Q: The target is a CRM domain-containing protein from Treponema, possibly a single domain of it: MIELTSKQRKILERHAQPLNPLAQIGKERFNEEQAAQISRLLDEHELVKVRYNIVRNMAEGENATDLKRELDKLIEQYTNSTHVRTIGNVAVFYRAAKEPENRKFEKELSKA

The starting design is an 84-residue minibinder: SLLEEAKALTEKLEAGEDVEEISKKLVEVIEEGQRKAEKGELTEEETQALMKGALILARKNPENRVFAVYQFIDFGEYLAKLQQ

Computed backbone of the complex, before any changes:
């Protein structure tokens, strides 16, 4: 995974704003199948929203915030992607396409 | 006690002391806590200490992150029942 500057994060956040979540983290334990699903979505879209359904039933506060932070890291770890931002219960992840000709954001990110 | 051990191990892990060794011990303590919870024997104070332990374990030891995240959730649900 790569590290993003604040400017690069803002660029990706802007592109992510109109997207719908394509994956979720629910009550079933995170596993290799879910990681593969998110990874395939990243291959296709480079920028993917993941909804944290598992947090929905937790009261707002420190525990919910802490859990979301660890879920962000968990997804980065198992998909080799970069966490961009989490707002509410929706997290955004980025991974550049494997083939350079398929990369949608690389030029804009490099100029930031 | 379970409470004292959970607190001590969590504090050491948060400080970055012997991360691999302390993580192994903390996993064992969390597993003991889960067994007590299954019997309804875990106190509110113990549950809160184990939740913090699970959080720090996830943060400091990526190898155990899935285990730790889901233990945090399970203890959180148990805690909610105790407080009702």
């Amino acid at each position: 995974m790569i590290e993003l500057t604040s400017k690069q994060r803002k660029i990706l956040e802007r592109h992510a704003q109109p997207l719908n979540p394509l994956a979720q983290i629910g009550k079933e334990r995170f596993n290799e199948e879910q990681a593969a699903q998110i990874s395939r979505l990243l291959d296709e879209h480079e920028l993917v929203k993941v909804r944290y359904n598992i947090v929905r039933n937790m009261a707002e506060g420190e525990n919910a915030t802490d859990l979301k932070r660890e879920l962000d890291k968990l997804i980065e770890q198992y998909t080799n992607s970069t966490h961009v931002r989490t707002i509410g219960n929706v997290a955004v992840f980025y991974r550049a396409a494997k083939e350079p000709e398929n990369r949608k954001f690389e030029k804009e990110l490099s100029k930031a | 006690s379970l409470l004292e051990e959970a607190k001590a191990l969590t504090e050491k892990l948060e400080a970055g002391e012997d991360v691999e060794e302390i993580s192994k011990k903390l996993v064992e303590v969390i597993e003991e806590g889960q067994r007590k919870a299954e019997k309804g024997e875990l106190t509110e104070e113990e549950t809160q200490a184990l939740m913090k332990g699970a959080l720090i374990l996830a943060r400091k030891n990526p190898e155990n992150r899935v285990f730790a995240v889901y233990q945090f959730i399970d203890f959180g649900e148990y805690l909610a029942k105790l407080q009702q």

Where do they meet?

A: The binder's third and fourth helices lie against a helical face of the target that includes Met58, Leu67 and Leu74, with the acidic Asp66 and Glu70 among them. A target loop carrying Arg29 and Phe30 borders the site. All structures and binding outcomes here are computed, not measured.

Q: Does the binder attach better with serine in place of Ala54, isoleucine in place of Val69 and asparagine in place of Tyr70?

A: Yes, it is predicted to attach better, and this mutant becomes the running best. Val69 touches the target's Leu74, while the larger isoleucine also reaches Glu70 and Leu71. Asn70 keeps the tyrosine's hydrogen bond to the backbone of target Phe30, though it gives up the one to Glu28 and the contact with Ile54. Ser54, like the alanine, has no lasting contact. Fuller nonpolar packing may help, but no single substitution can take the credit.

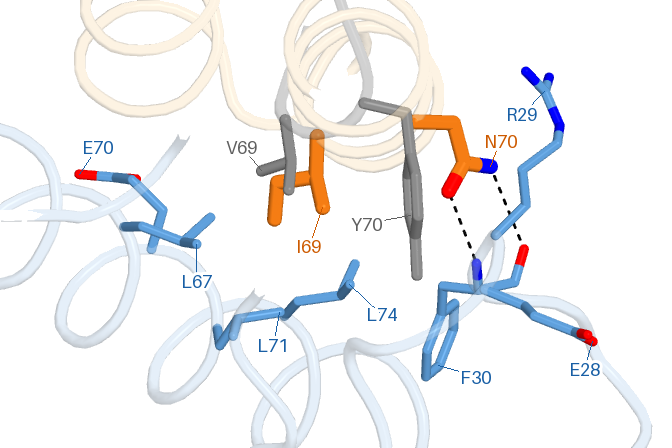
Asparagine in place of Tyr70 and isoleucine in place of Val69, with old side chains gray, new ones orange, and target residues, including Arg29, Phe30 and Leu74, blue. The close-ups each come from a single predicted structure, whose polar contacts are dashed; the text counts only contacts that most of the models share.

Q: What is the effect of serine in place of Asp74?

A: Unfavourable: predicted binding suffers. The binder's Asp74, on the fourth helix, forms a salt bridge with the target's Arg29. Serine is short and uncharged and makes no steady contact, which probably explains the drop. The binder's Lys52 also loses its salt bridges to target Glu62 and Asp66.

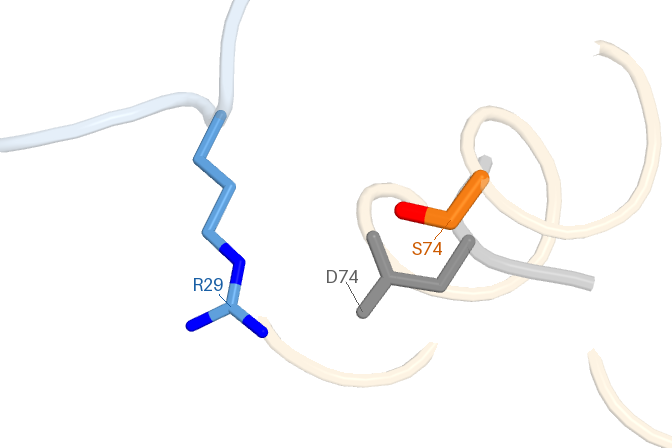
Serine in place of Asp74, beside target Arg29.

Q: Should I expect isoleucine in place of Met51 to leave binding intact?

A: Expect a large change for the worse. Both side chains touch the target's Met58 from the third helix, though the Lys52 salt bridges disappear again. A branched residue may fit less easily than flexible methionine, but the contacts do not explain so large a loss.

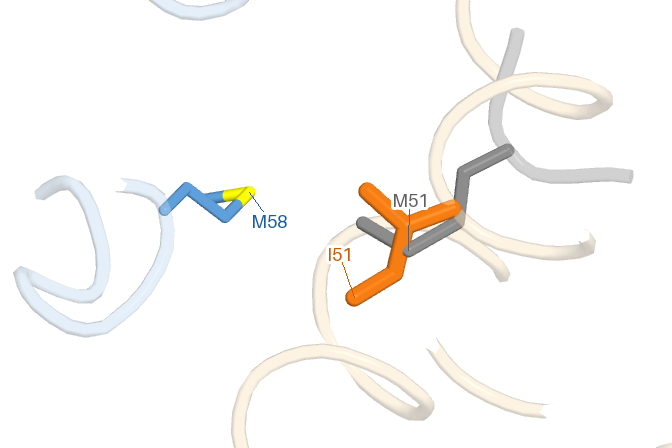
Isoleucine in place of Met51, beside target Met58.

Q: Does aspartate in place of Asn70 improve attachment?

A: No, the modelled binder attaches far less well. Asn70 hydrogen-bonds to the backbone of target Phe30; aspartate loses that bond and makes a backbone hydrogen bond with Arg29 instead. Asparagine and the original tyrosine can both donate a hydrogen bond from the side chain, whereas charged aspartate cannot, which may be what matters against this loop.

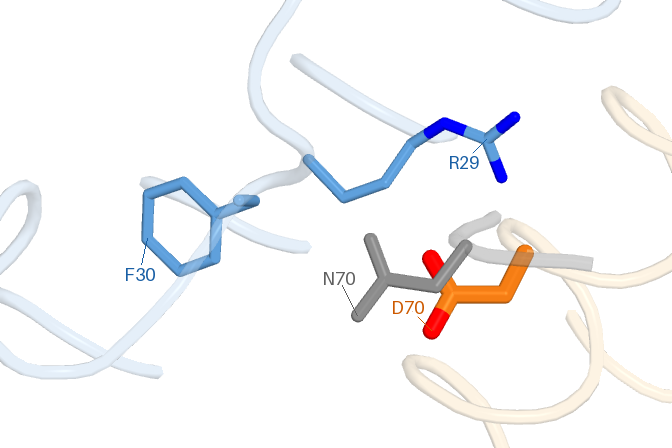
Aspartate in place of Asn70, beside target Arg29 and Phe30.

Q: How would you characterise phenylalanine in place of Met51, isoleucine in place of Leu55 and histidine in place of Ala80?

A: Strongly unfavourable in the prediction. Phe51 adds the target's Asn63 to the Met58 contact, and His80, like the alanine, only grazes target Asn57. Ile55 keeps target Asn63 and Asp66 but no longer reaches Leu67. That lost nonpolar contact could contribute, although the substitutions cannot be separated.

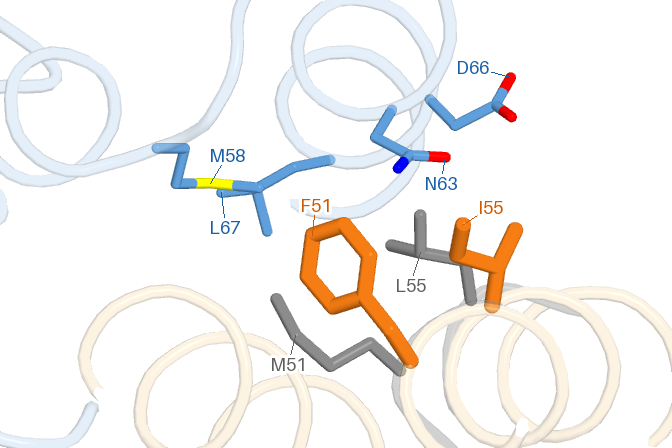
Isoleucine in place of Leu55 and phenylalanine in place of Met51, near target Met58, Asn63, Asp66 and Leu67.

Q: Will phenylalanine in place of Lys60 change binding?

A: Yes, for the better by prediction, so it joins the running best. Neither side chain at this third-helix position holds any contact with the target. The binder's neighbouring Arg59 gains a salt bridge to target Asp66, so the benefit may be indirect.

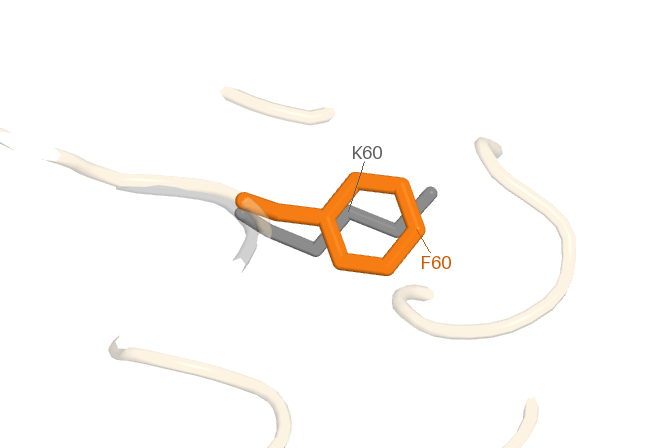
Phenylalanine in place of Lys60, with no target residue close enough to be drawn.

Q: Does the binder attach better with histidine in place of Met51, valine in place of Ile69 and methionine in place of Phe72?

A: No, it is predicted to attach less well. His51 rests against the target's Asn63, which the methionine only brushes, and Val69 keeps the isoleucine's partners. Phe72 covers target Met58, Asn63 and Leu67, whereas Met72 keeps Leu67 and turns toward Asp66 and Glu70. The binder's Leu55 also leaves Asn63 and Leu67. Poorer cover of that patch is a plausible cause, though no substitution is isolated here.

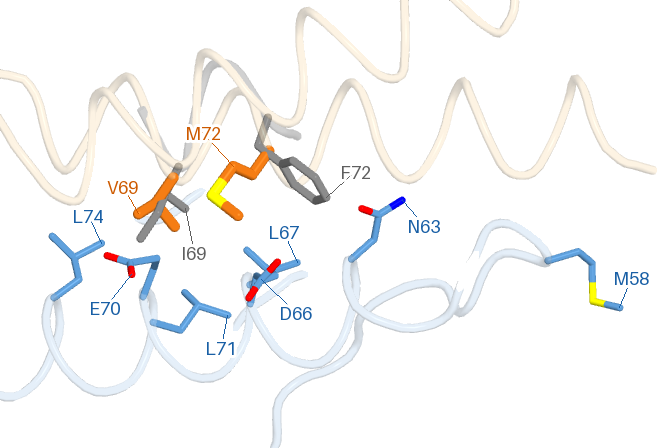
Valine in place of Ile69 and methionine in place of Phe72, near target Met58, Leu67, Glu70 and Leu74.

Q: What is the effect of lysine in place of Val66?

A: Neutral: computed binding is about the same, and valine stays. From the fourth helix, Val66 touches the target's Leu74 and Tyr78. Lysine keeps Tyr78, lets go of Leu74 and forms a salt bridge with target Glu32, so gain and loss may cancel.

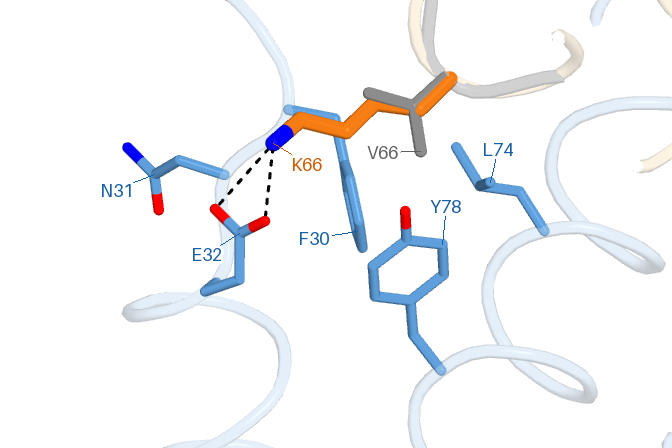
Lysine in place of Val66, near target Glu32, Leu74 and Tyr78.

Q: Should I expect histidine in place of Ile69 to leave binding intact?

A: No, expect it to become much worse. Ile69 sits against the target's Glu70, Leu71 and Leu74, while the histidine mutant yields no reliable placement on the target. A polar ring probably suits those leucines poorly.

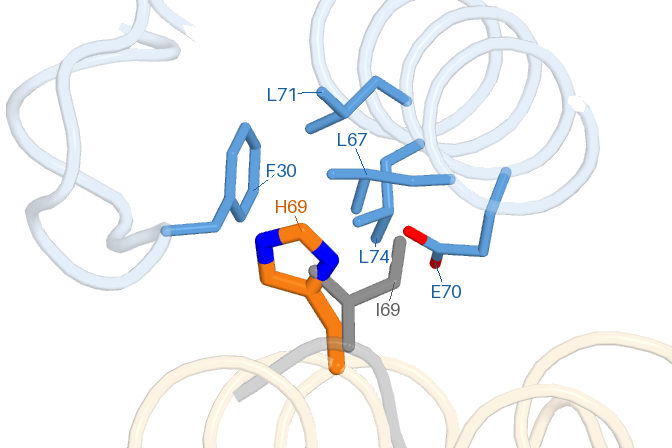
Histidine in place of Ile69, near target Phe30, Leu67, Glu70, Leu71 and Leu74.

Q: Does glutamate in place of Ile69 improve attachment?

A: No, predicted attachment is far weaker, again without a trustworthy arrangement of the complex. Glutamate would put a negative charge among the target's leucines and beside its Glu70, which is likely to be costly.

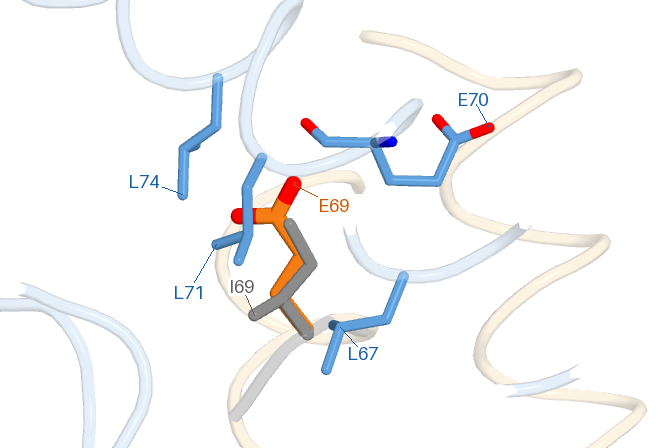
Glutamate in place of Ile69, laid onto the earlier design's pose, near target Leu67, Glu70, Leu71 and Leu74.

Q: And the effect of tyrosine in place of Ile69?

A: Unfavourable: modelled binding suffers, though less than with histidine or glutamate. Tyrosine keeps the target's Leu71 and Leu74 and trades Glu70 for Phe30 and Leu67. However, the binder's Phe72 loses target Asn63, Ile73 loses Met58, and Gly76 loses its backbone hydrogen bond to Asn57. The ring seems greasy enough for the spot but bulky enough to disturb the rest of the helix's fit.

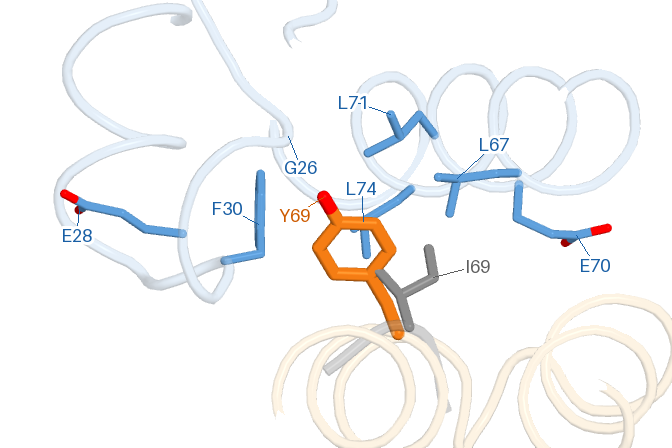
Tyrosine in place of Ile69, near target Phe30, Leu67, Leu71 and Leu74.

Q: Should I expect a change from phenylalanine in place of Arg59, alanine in place of Val66 and asparagine in place of Asp74?

A: Yes, a large predicted change for the worse. Phe59 lies against the target's Glu70 but cannot replace the arginine's salt bridge to Asp66. Ala66 keeps target Leu74 and loses Tyr78, and Asn74 has a hydrogen bond to Arg29 where there was a salt bridge. The binder also shifts on the target. Losing the charge pairs is a likely cause, but the blame cannot be divided.

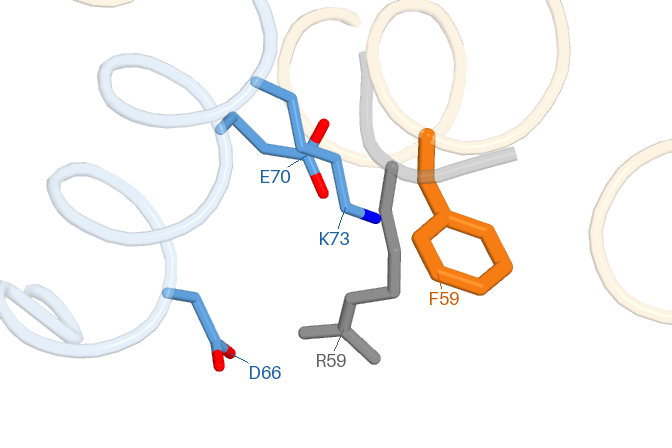
Phenylalanine in place of Arg59, near target Asp66, Glu70 and Lys73.

Q: Does the binder attach better with leucine in place of Ala58, tyrosine in place of Val66 and glutamine in place of Phe72?

A: No, it is predicted to attach far less well, and no dependable binding position emerges. In the running best, Ala58 lies against the target's Glu70, Val66 against Leu74 and Tyr78, and Phe72 against Met58, Asn63 and Leu67. Crowding from the larger residues, loss of the nonpolar ring at 72, or both could be responsible.

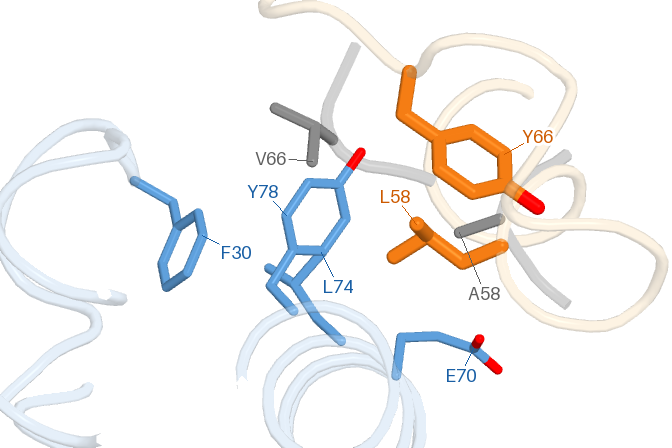
Tyrosine in place of Val66 and leucine in place of Ala58, laid onto the earlier design's pose, near target Phe30, Glu70, Leu74 and Tyr78.

Q: How would you characterise glutamine in place of Arg65?

A: Very unfavourable: computed binding falls sharply. Arg65, on the fourth helix, makes a salt bridge to the target's Glu70, hydrogen-bonds to Gln77 and lies along Lys73 and Leu74. Glutamine retains only Leu74. Arginine's reach and charge apparently outweigh any repulsion from Lys73.

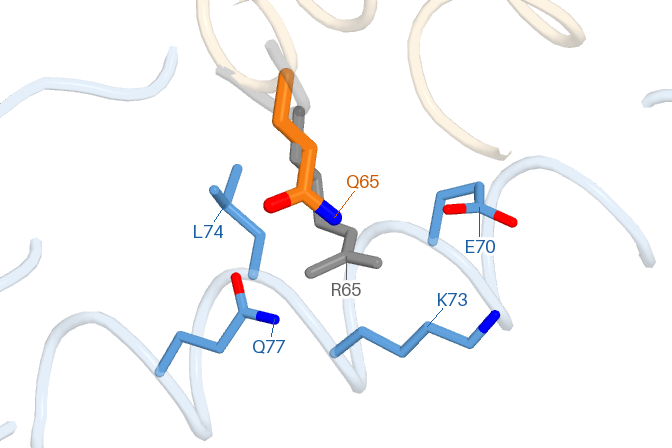
Glutamine in place of Arg65, near target Glu70, Lys73, Leu74 and Gln77.

Q: Will phenylalanine in place of Pro62 leave binding intact?

A: No, the prediction is much worse. Pro62, at the start of the fourth helix, has a backbone hydrogen bond to the target's Gln77, which phenylalanine merely leans on. Backbone hydrogen bonds from the binder's Arg59 to target Glu70 and from Gly76 to target Asn57 also go. Proline's rigidity may help set the helix in position.

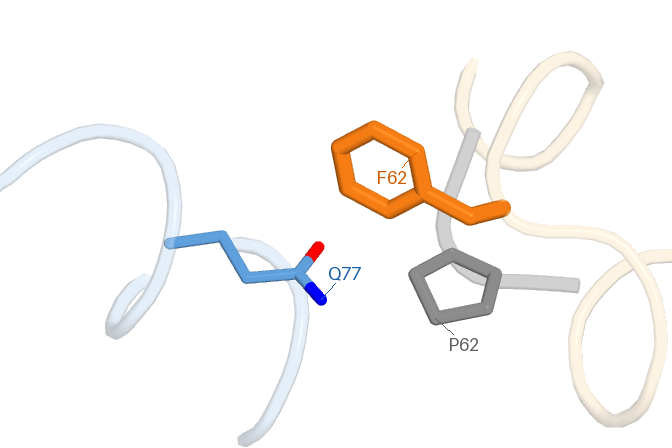
Phenylalanine in place of Pro62, beside target Gln77.

Q: Does alanine in place of Gly76 improve attachment?

A: Yes, the binder is predicted to attach better, and this becomes the running best. Both residues make the same backbone hydrogen bond to the target's Asn57, so the contacts do not explain the gain. Alanine favours helices more than glycine does and may steady the fourth helix.

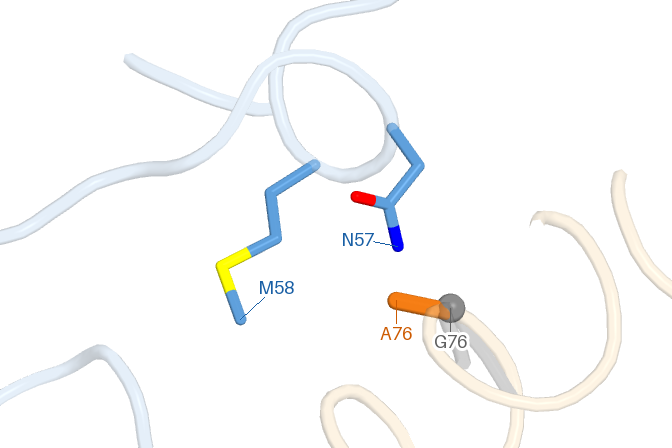
Alanine in place of Gly76, near target Asn57 and Met58.

Q: What is the effect of methionine in place of Phe72 on its own?

A: Strongly unfavourable: predicted binding suffers badly. Methionine keeps the target's Leu67 but loses Met58 and Asn63. The binder's Leu55 also loses Asn63, and Gln48 its hydrogen bond to target Glu60. A broad, rigid ring appears to fill this patch in a way a flexible chain does not.

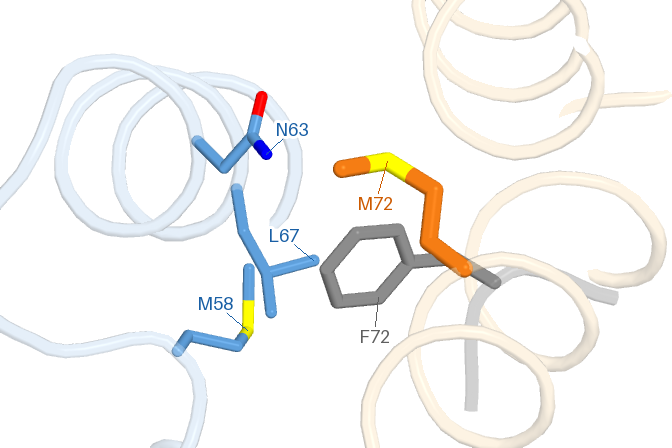
Methionine in place of Phe72, near target Met58, Asn63 and Leu67.

Q: Which design is best overall?

A: The one carrying Ser54, Phe60, Ile69, Asn70 and Ala76. It is predicted to bind far better than the start, with a confidently modelled interface. Its sequence is: SLLEEAKALTEKLEAGEDVEEISKKLVEVIEEGQRKAEKGELTEEETQALMKGSLILARFNPENRVFAINQFIDFAEYLAKLQQ

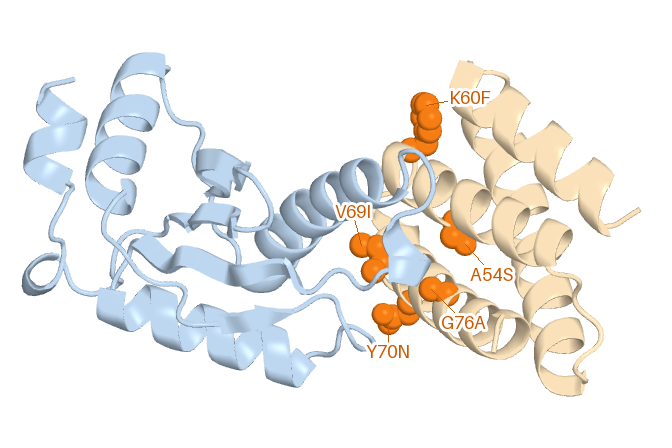
The whole final complex, with the target pale blue, the binder pale orange and the side chains that differ from the start as orange spheres.

Q: What does this target want from a binder?

A: The predictions favour a nonpolar centre: isoleucine at binder position 69 against the target's Leu71 and Leu74, and phenylalanine at 72 over Met58 and Leu67, with Leu55 alongside. Around it they favour complementary charges, with Arg65 facing target Glu70, Asp74 facing Arg29 and, less certainly, Arg59 facing Asp66. Position 70 seems to want a hydrogen-bond donor for the backbone of target Phe30. Proline at 62, alanine at 76 and phenylalanine at 60 may help by shaping the binder, while position 66 accepts valine or lysine.

They argue against polar, charged or bulky residues at binder position 69, aspartate at 70, methionine at 72, isoleucine at 51, replacing Pro62 with a large ring, and removing the charge at 65 or 74.